# Antibody Fv variants against a CENP-V/GFA domain-containing protein

Target, a CENP-V/GFA domain-containing protein: MTTETYKGSCHCGAVRFEVRTALTPAGRCNCSLCRRKGALMTPMIDVADVKIVSGEESLTLYQFNTRTAKHYFCKHCGIYPFHQTRKAPNLWRANIGCLDGVDPYALEAGVADGASLSVLEDA

Starting Fv (heavy chain H: and light chain L:, each numbered sequentially): VH: EVQLVQSGAEVKKPGESLKISCKGSGYVLVFYNMGWVRQMPGKGLEWMGDINLDNSETYYSEKFKVQVTISADKSISTAYLQWSSLKASDTAMYYCARSPPGFLGVLWYWGQGTLVTVSS VL: DIVMTQTPLSLSVTPGQPASISCRSSQSLLDSKGKNLLHWYLQKPGQSPQLLIYEATDRYEGVPDRFSGSGSGTDFTLKISRVEAEDVGVYYCMQSLQRPLTFGQGTKVEIK

This is the structural model for those sequences.
Amino acid sequence: MTTETYKGSCHCGAVRFEVRTALTPAGRCNCSLCRRKGALMTPMIDVADVKIVSGEESLTLYQFNTRTAKHYFCKHCGIYPFHQTRKAPNLWRANIGCLDGVDPYALEAGVADGASLSVLEDA
Amino acid sequence: EVQLVQSGAEVKKPGESLKISCKGSGYVLVFYNMGWVRQMPGKGLEWMGDINLDNSETYYSEKFKVQVTISADKSISTAYLQWSSLKASDTAMYYCARSPPGFLGVLWYWGQGTLVTVSS
Amino acid sequence: DIVMTQTPLSLSVTPGQPASISCRSSQSLLDSKGKNLLHWYLQKPGQSPQLLIYEATDRYEGVPDRFSGSGSGTDFTLKISRVEAEDVGVYYCMQSLQRPLTFGQGTKVEIK
């Protein structure tokens, strides 16, 4: 798996970031939140390789259930650029659809079983 | 707007304890470092140490590791710098500074400073 | 500890003229990802320090393009192409390659 640096942004451009990551295995989780957002995510990335270059103040945070995972959205356009995983505070994933020069529809996607790791809670 | 607001100026006597604070606002990220920097009157900047707000992992400069305690309360985005027994040589301006993820150690945002005066 | 040495320690500049500040580290600041972990700060009179340049060459958001950083390894330079009255203060370099983080001694820039 080849690790490269990608520039990324939300749709409106308020949040700009860079990630150093492989694109495969790409995946989606089947938990209640991930089912609704539909985002194709990178493998886990160490947070040292997730650089928020500008627009940190434009992020909003959503948490549910155990409130372990931290889900970030652009508060202006609603796009979900990345999250902090429930597995560890330093392990994040980025939305491949936010990365410049990458076609998320050209990638094979796996499904993570969120039912074993998440509990439904309305926000 | 990202802001770091520090507690107000302090005038103390040698031997007294003190805890000063730095509260962040305008951001929702929790995985970041808050550092403390000392500036003695008329002198340059000295890094004292930092703490990661998410996991409370703390690192001290050798010069300061027995002089102060760095702590945090992540529920209110606040870091603290504490002395158990102040000395006249602790008279200085103290700044907090925030290092976001991906830039750990880079002092990105700064508080306004807390002036601590210790005199007999 | 990595020692950071700035020269000059004081600089008096006619408005509109260029200024140049040197920073030398006791060991290379190049990290394993090819980034120079050297940063420049300005402390204006009576104010907190503020970030100007990070990773040797990248301007922080809102910093005018008359400020530029260059250098690699152990030798770094901050240049101000045309000094303005608002640029007065003390400039510090700082390394973040390893703890403890260390600053240069500062360079005081004044208008003459």

All structures and binding effects described here were predicted by computation, and none was measured.

Round 1. The replacement was H:proline 100 to histidine, in CDR-H3, where the proline grazed target Glu56. Predicted affinity decreased sharply, and the starting design remained the incumbent. The variant could not be placed reliably on the target, perhaps because the loop needed proline's rigidity or lacked room for histidine.

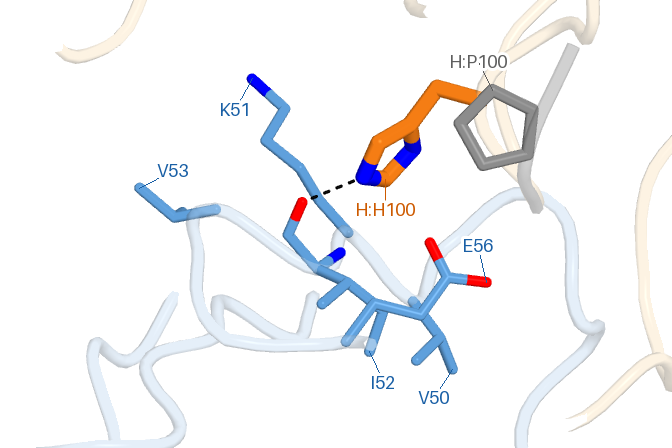
H:Pro100 (old side chain, gray) to histidine (new, orange), with target Val50, Lys51, Ile52, Val53 and Glu56 in blue. Each close-up shows one of several predicted models, with close polar atoms joined by dashes; some don't hold up in repeat predictions, and the text doesn't count them.

Round 2. In CDR-H1, H:valine 30, which rested against target Lys70, was changed to threonine. This was predicted to be beneficial and was carried forward. Threonine kept the packing and added a hydrogen bond to Lys70, while H:Asp54 gained a salt bridge to that lysine and H:Val2 met target Glu56. A hydroxyl on a similarly sized side chain probably suited this charged neighbor.

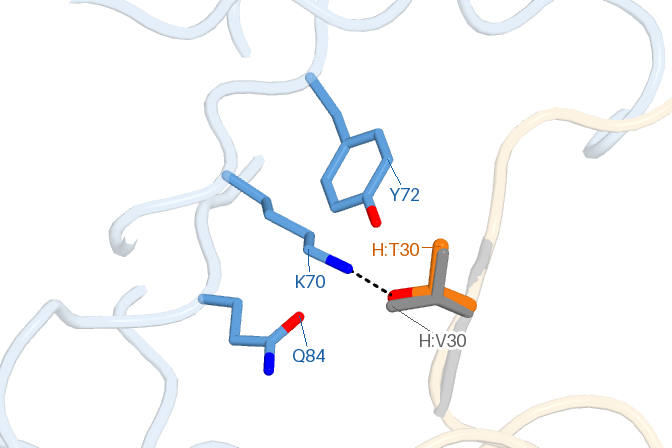
H:Val30 to threonine, with target Lys70, Tyr72 and Gln84.

Round 3. H:glycine 102 to asparagine altered a CDR-H3 residue whose backbone hydrogen-bonded to that of target Val50. The replacement was predicted to diminish binding greatly. No dependable bound structure emerged, suggesting that so close an approach left little space for a side chain.

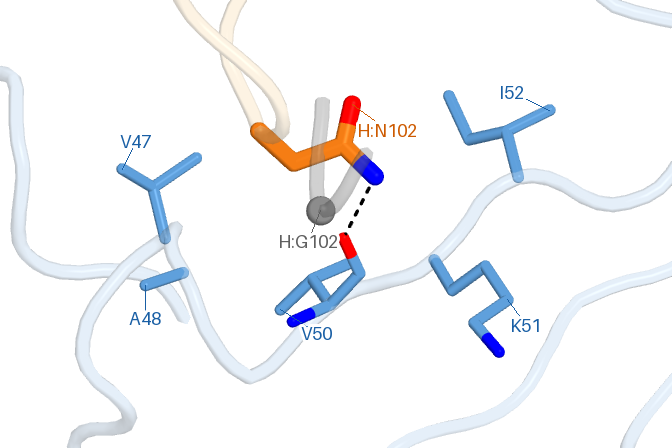
H:Gly102 to asparagine, with target Val47, Ala48, Val50, Lys51 and Ile52.

Round 4. L:lysine 35 to tyrosine in CDR-L1 was paired with L:leucine 101 to tyrosine in CDR-L3. The lysine had brushed target Lys51, and the leucine had no lasting target contact. Predicted affinity increased, and both replacements entered the incumbent. L:Tyr35 lay against Lys51, whereas L:Tyr101 remained unengaged. Trading a like charge for aromatic packing plausibly helped, though neither replacement was tested alone.

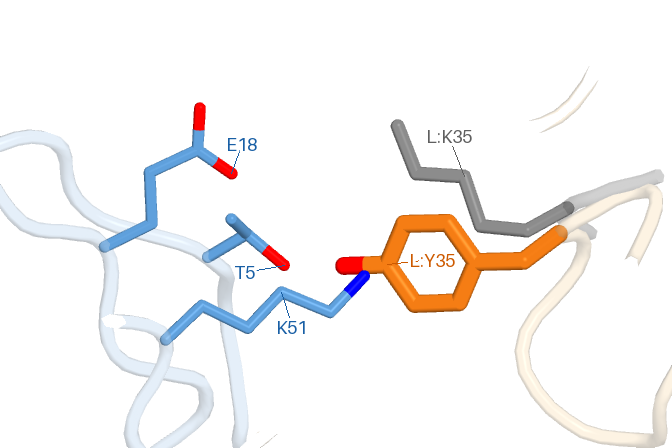
L:Lys35 to tyrosine, with target Thr5, Glu18 and Lys51.

Round 5. This round combined H:proline 101 to glutamine in CDR-H3 with L:lysine 33 to proline in CDR-L1. H:Pro101 had contacted target Val47, while L:Lys33 lay against target Arg20 and formed a salt bridge with target Asp49. The pair was predicted to be strongly deleterious. Without a trustworthy pose, the lost charge and altered loop shapes both remained possible causes.

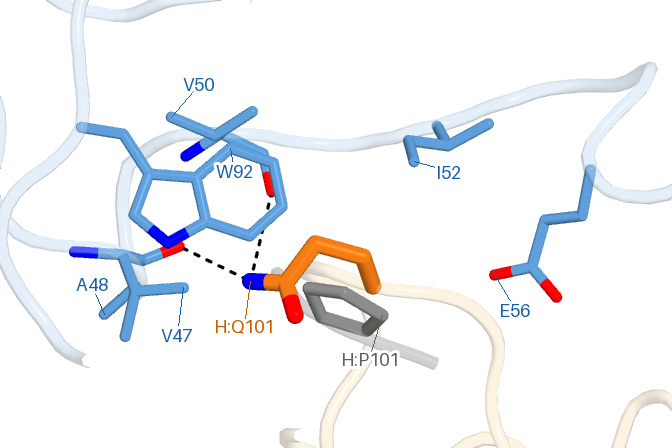
H:Pro101 to glutamine, with target Val47, Val50, Ile52 and Trp92.

Round 6. H:valine 28 to threonine changed a CDR-H1 residue nestled against target Leu59, Thr60, Leu61 and Tyr72. The effect was predicted to be neutral, so the incumbent kept valine. Threonine hydrogen-bonded to the Leu59 backbone, which may have offset the packing it gave up.

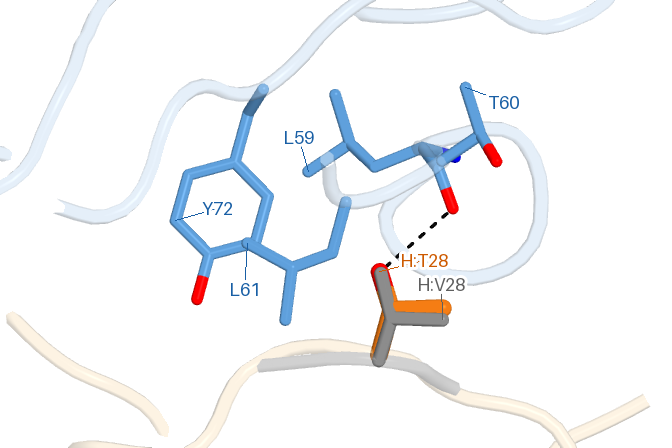
H:Val28 to threonine, with target Leu59, Thr60, Leu61 and Tyr72.

Round 7. CDR-H1 received H:glycine 26 to histidine and H:valine 28 to tryptophan. The glycine had skimmed target Glu57, and the valine had covered the patch around target Leu61. A large decrease in predicted affinity followed. Histidine found no stable partner and tryptophan only grazed target Leu61 and Tyr72, although H:Pro101 gained contact with target Ile52. Tryptophan was probably too bulky, but losing glycine may also have contributed.

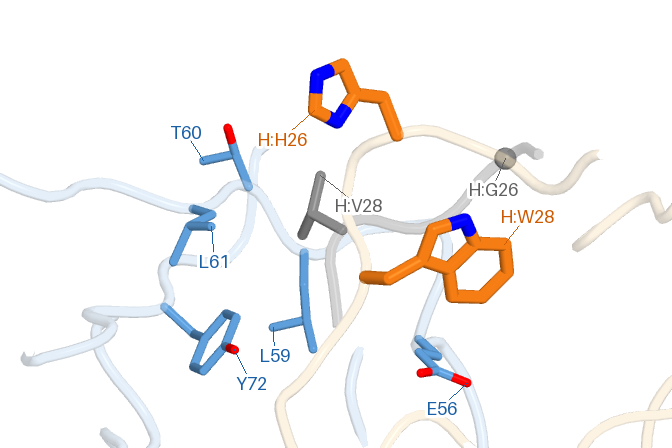
H:Val28 to tryptophan and H:Gly26 to histidine, with target Glu56, Leu59, Thr60, Leu61 and Tyr72.

Round 8. H:phenylalanine 31 to asparagine in CDR-H1 accompanied the reversion of L:tyrosine 35 to lysine. The phenylalanine had touched target Val47, Pro89 and Asn90, and the tyrosine target Lys51. Together they were predicted to diminish binding. H:Asn31 contacted target Val47 and Trp92, L:Lys35 sat near Lys51, and target Ile52 exchanged H:Leu29 for H:Pro101 as a partner. Charge repulsion and reduced aromatic packing could each have mattered.

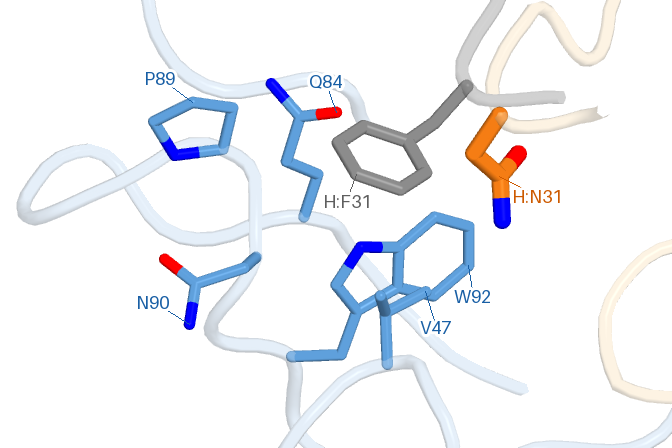
H:Phe31 to asparagine, with target Val47, Gln84, Pro89, Asn90 and Trp92.

Round 9. The replacements were H:arginine 98 to alanine in CDR-H3 and L:lysine 33 to tryptophan. The old residues had formed salt bridges with target Glu56 and Asp49, respectively, and the lysine also touched target Arg20. Predicted affinity decreased steeply. The complex could not be modelled with confidence, possibly because both acidic residues had lost their positive partners.

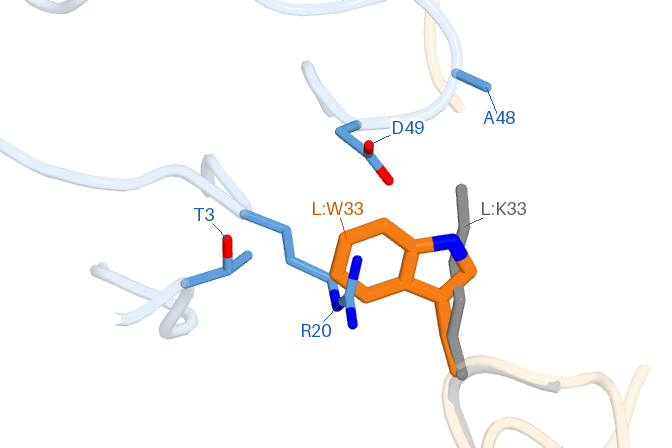
L:Lys33 to tryptophan, overlaid on the incumbent's pose, with target Thr3, Arg20, Ala48 and Asp49.

Round 10. H:threonine 30 to proline came with H:phenylalanine 103 to tyrosine in CDR-H3. The threonine had hydrogen-bonded to target Lys70, and the phenylalanine had lain across target Lys51 and Val53. This combination was predicted to be highly deleterious. H:Pro30 touched target Trp92 instead, and H:Tyr103 kept only Lys51. H:Pro101 engaged target Ile52, but H:Asp54 lost its salt bridge and H:Phe31 much of its packing. Either replacement may have displaced the neighboring loops.

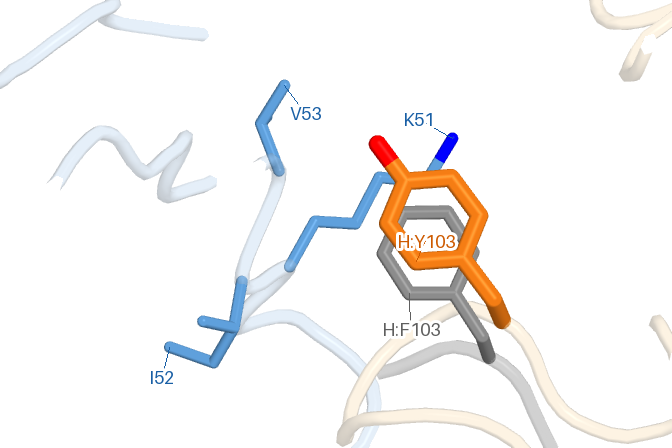
H:Phe103 to tyrosine, with target Lys51, Ile52 and Val53.

Round 11. H:proline 101, which leaned on target Val47, was changed to isoleucine. Predicted affinity decreased. Yet isoleucine reached target Val47, Val50, Ile52 and Trp92, and the loop gained backbone hydrogen bonds to Val50 and Ile52. These contacts did not explain the result; proline's restraint on the loop may have mattered more.

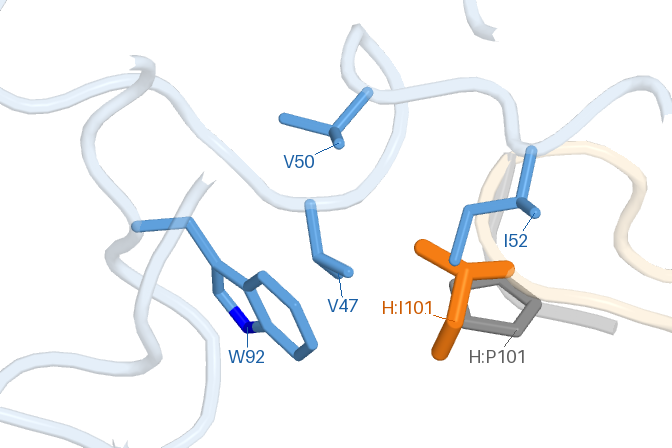
H:Pro101 to isoleucine, with target Val47, Val50, Ile52 and Trp92.

Round 12. H:glycine 26 to arginine changed the residue lightly touching target Glu57. It was predicted to be deleterious. Arginine made no persistent target contact, packing shifted along CDR-H1, and H:Thr30 lost its hydrogen bond to target Lys70. Glycine may therefore have supported the loop's shape.

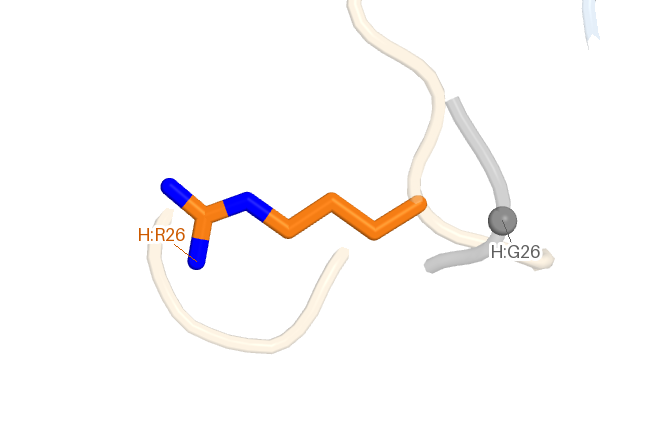
H:Gly26 to arginine, with no target residue near enough to be drawn.

Round 13. In CDR-H3, H:tryptophan 108 to tyrosine replaced a ring in marginal contact with target Ile52 and Val53. The change was predicted to diminish binding. Tyrosine did not engage the target, H:Phe103 lost Val53 and L:Tyr35 lost target Lys51, although H:Gly102 gained a backbone hydrogen bond to target Val47. The larger ring perhaps held its neighbors in place.

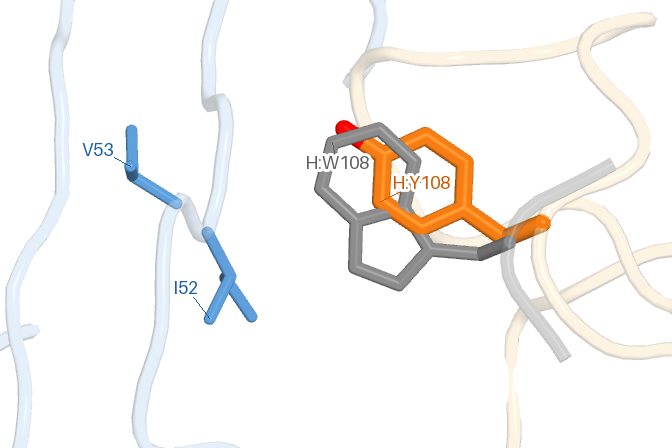
H:Trp108 to tyrosine, with target Ile52 and Val53.

Round 14. H:valine 28, seated against target Leu59, Thr60, Leu61 and Tyr72, was changed to isoleucine. The result was a decrease in predicted affinity. Isoleucine touched the same residues, so the contacts offered no explanation. A size limit would fit this outcome and those with threonine and tryptophan.

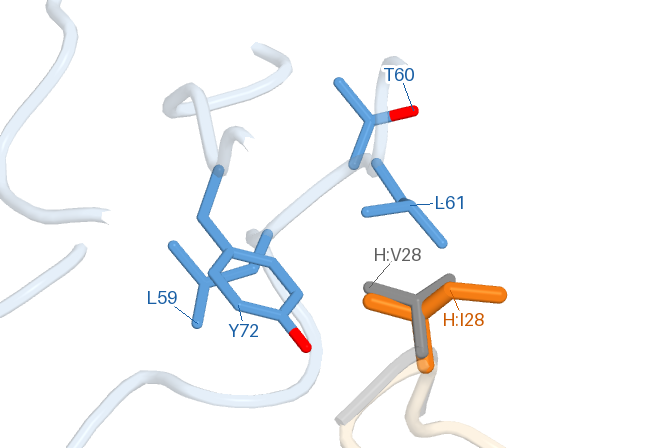
H:Val28 to isoleucine, with target Leu59, Thr60, Leu61 and Tyr72.

Round 15. H:glycine 102 to aspartate altered a residue that, in this incumbent, skirted target Val47, Ala48, Val50 and Lys51. The replacement was predicted to be severely deleterious. As with asparagine, no reliable pose was obtained, pointing to a need for glycine's small size or backbone freedom.

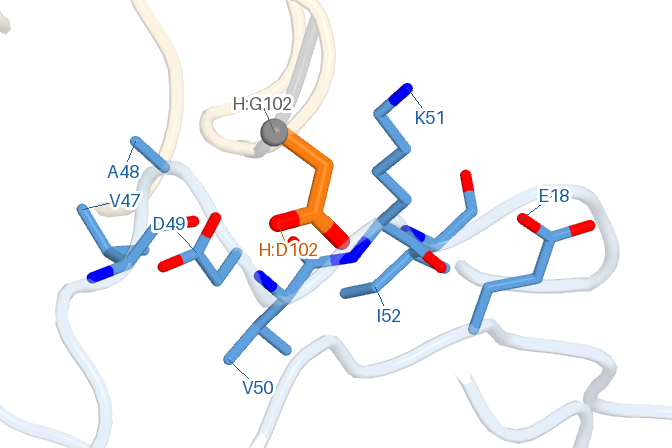
H:Gly102 to aspartate, overlaid on the incumbent's pose, with target Glu18 and Val47 through Ile52.

Round 16. H:tyrosine 27 to tryptophan was combined with H:leucine 29 to aspartate in CDR-H1. The tyrosine had touched target Glu56, and the leucine had sat among target Ile52, Glu56, Leu59, Tyr72 and Trp92. Predicted affinity decreased. H:Trp27 retained Glu56, while H:Asp29 formed a salt bridge with target Lys70, which lost its hydrogen bond to H:Thr30. Vacating a largely hydrophobic site was a plausible cost, but the two effects were not separated.

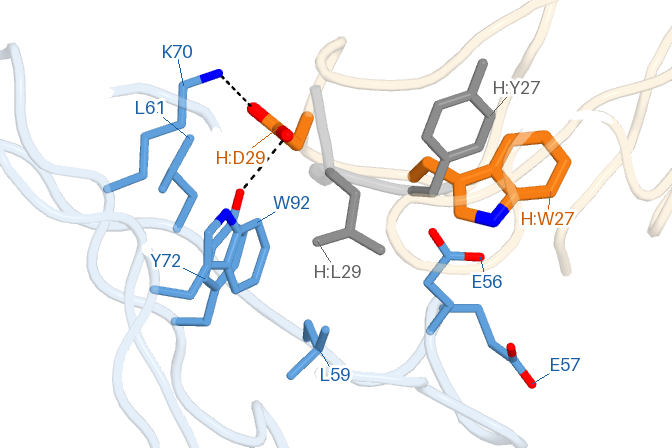
H:Leu29 to aspartate and H:Tyr27 to tryptophan, with target Glu56, Leu59, Lys70, Tyr72 and Trp92.

Round 17. In CDR-H2, H:aspartate 54, salt-bridged to target Lys70, was changed to glutamate. This was predicted to boost binding and was retained. Glutamate kept the bridge, hydrogen-bonded to target Gln84 and contacted target Pro89. Its extra methylene probably let it reach these partners together.

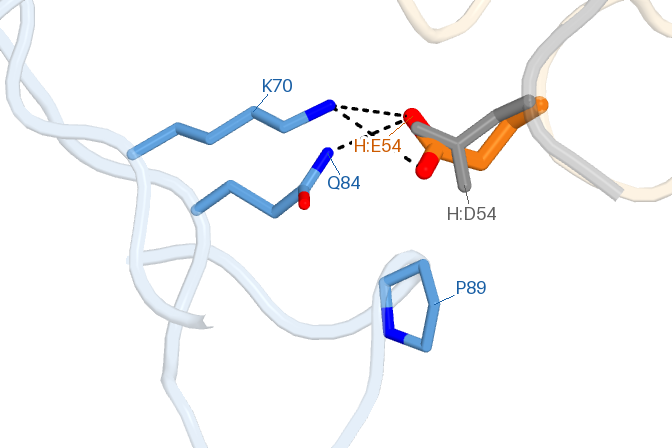
H:Asp54 to glutamate, with target Lys70, Gln84 and Pro89.

The best design carried H:Thr30, H:Glu54, L:Tyr35 and L:Tyr101. Its predicted affinity was far above that of the start, and its interface was modelled with confidence.

Final Fv: VH: EVQLVQSGAEVKKPGESLKISCKGSGYVLTFYNMGWVRQMPGKGLEWMGDINLENSETYYSEKFKVQVTISADKSISTAYLQWSSLKASDTAMYYCARSPPGFLGVLWYWGQGTLVTVSS VL: DIVMTQTPLSLSVTPGQPASISCRSSQSLLDSKGYNLLHWYLQKPGQSPQLLIYEATDRYEGVPDRFSGSGSGTDFTLKISRVEAEDVGVYYCMQSLQRPYTFGQGTKVEIK

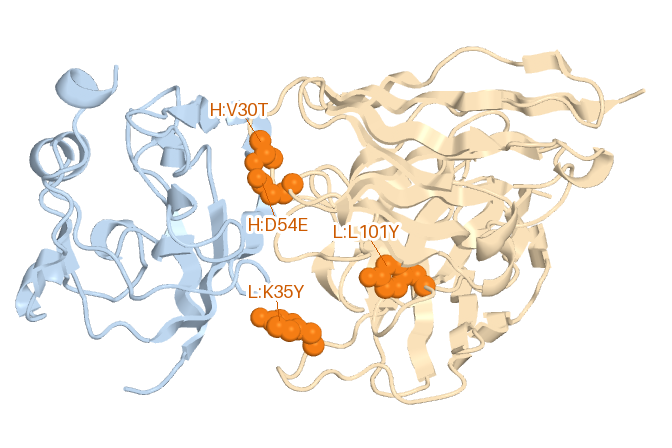
The final complex, with the target pale blue, the Fv pale orange and side chains that differ from the start as orange spheres.

The predictions favored hydrophobic packing from CDR-H1: compact H:Val28 against target Leu59 to Leu61, H:Leu29 among target Ile52, Tyr72 and Trp92, and aromatic H:Phe31 against target Val47 and Pro89. Target Lys70 was best served by the small hydroxyl side chain of H:Thr30 and the longer acid H:Glu54. Elsewhere, the favored design matched charges, pairing H:Arg98, L:Lys33 and L:Glu55 with target Glu56, Asp49 and Lys51, respectively, and laid the rings of H:Phe103 and L:Tyr35 against Lys51.

The predictions also favored keeping H:Gly26, H:Pro100, H:Pro101, H:Gly102 and H:Trp108, probably for loop shape, and avoiding side chains larger than valine at H:28. Paired replacements argued, less directly, against removing the salt bridges, putting a charge at H:29 or placing a positive side chain beside target Lys51.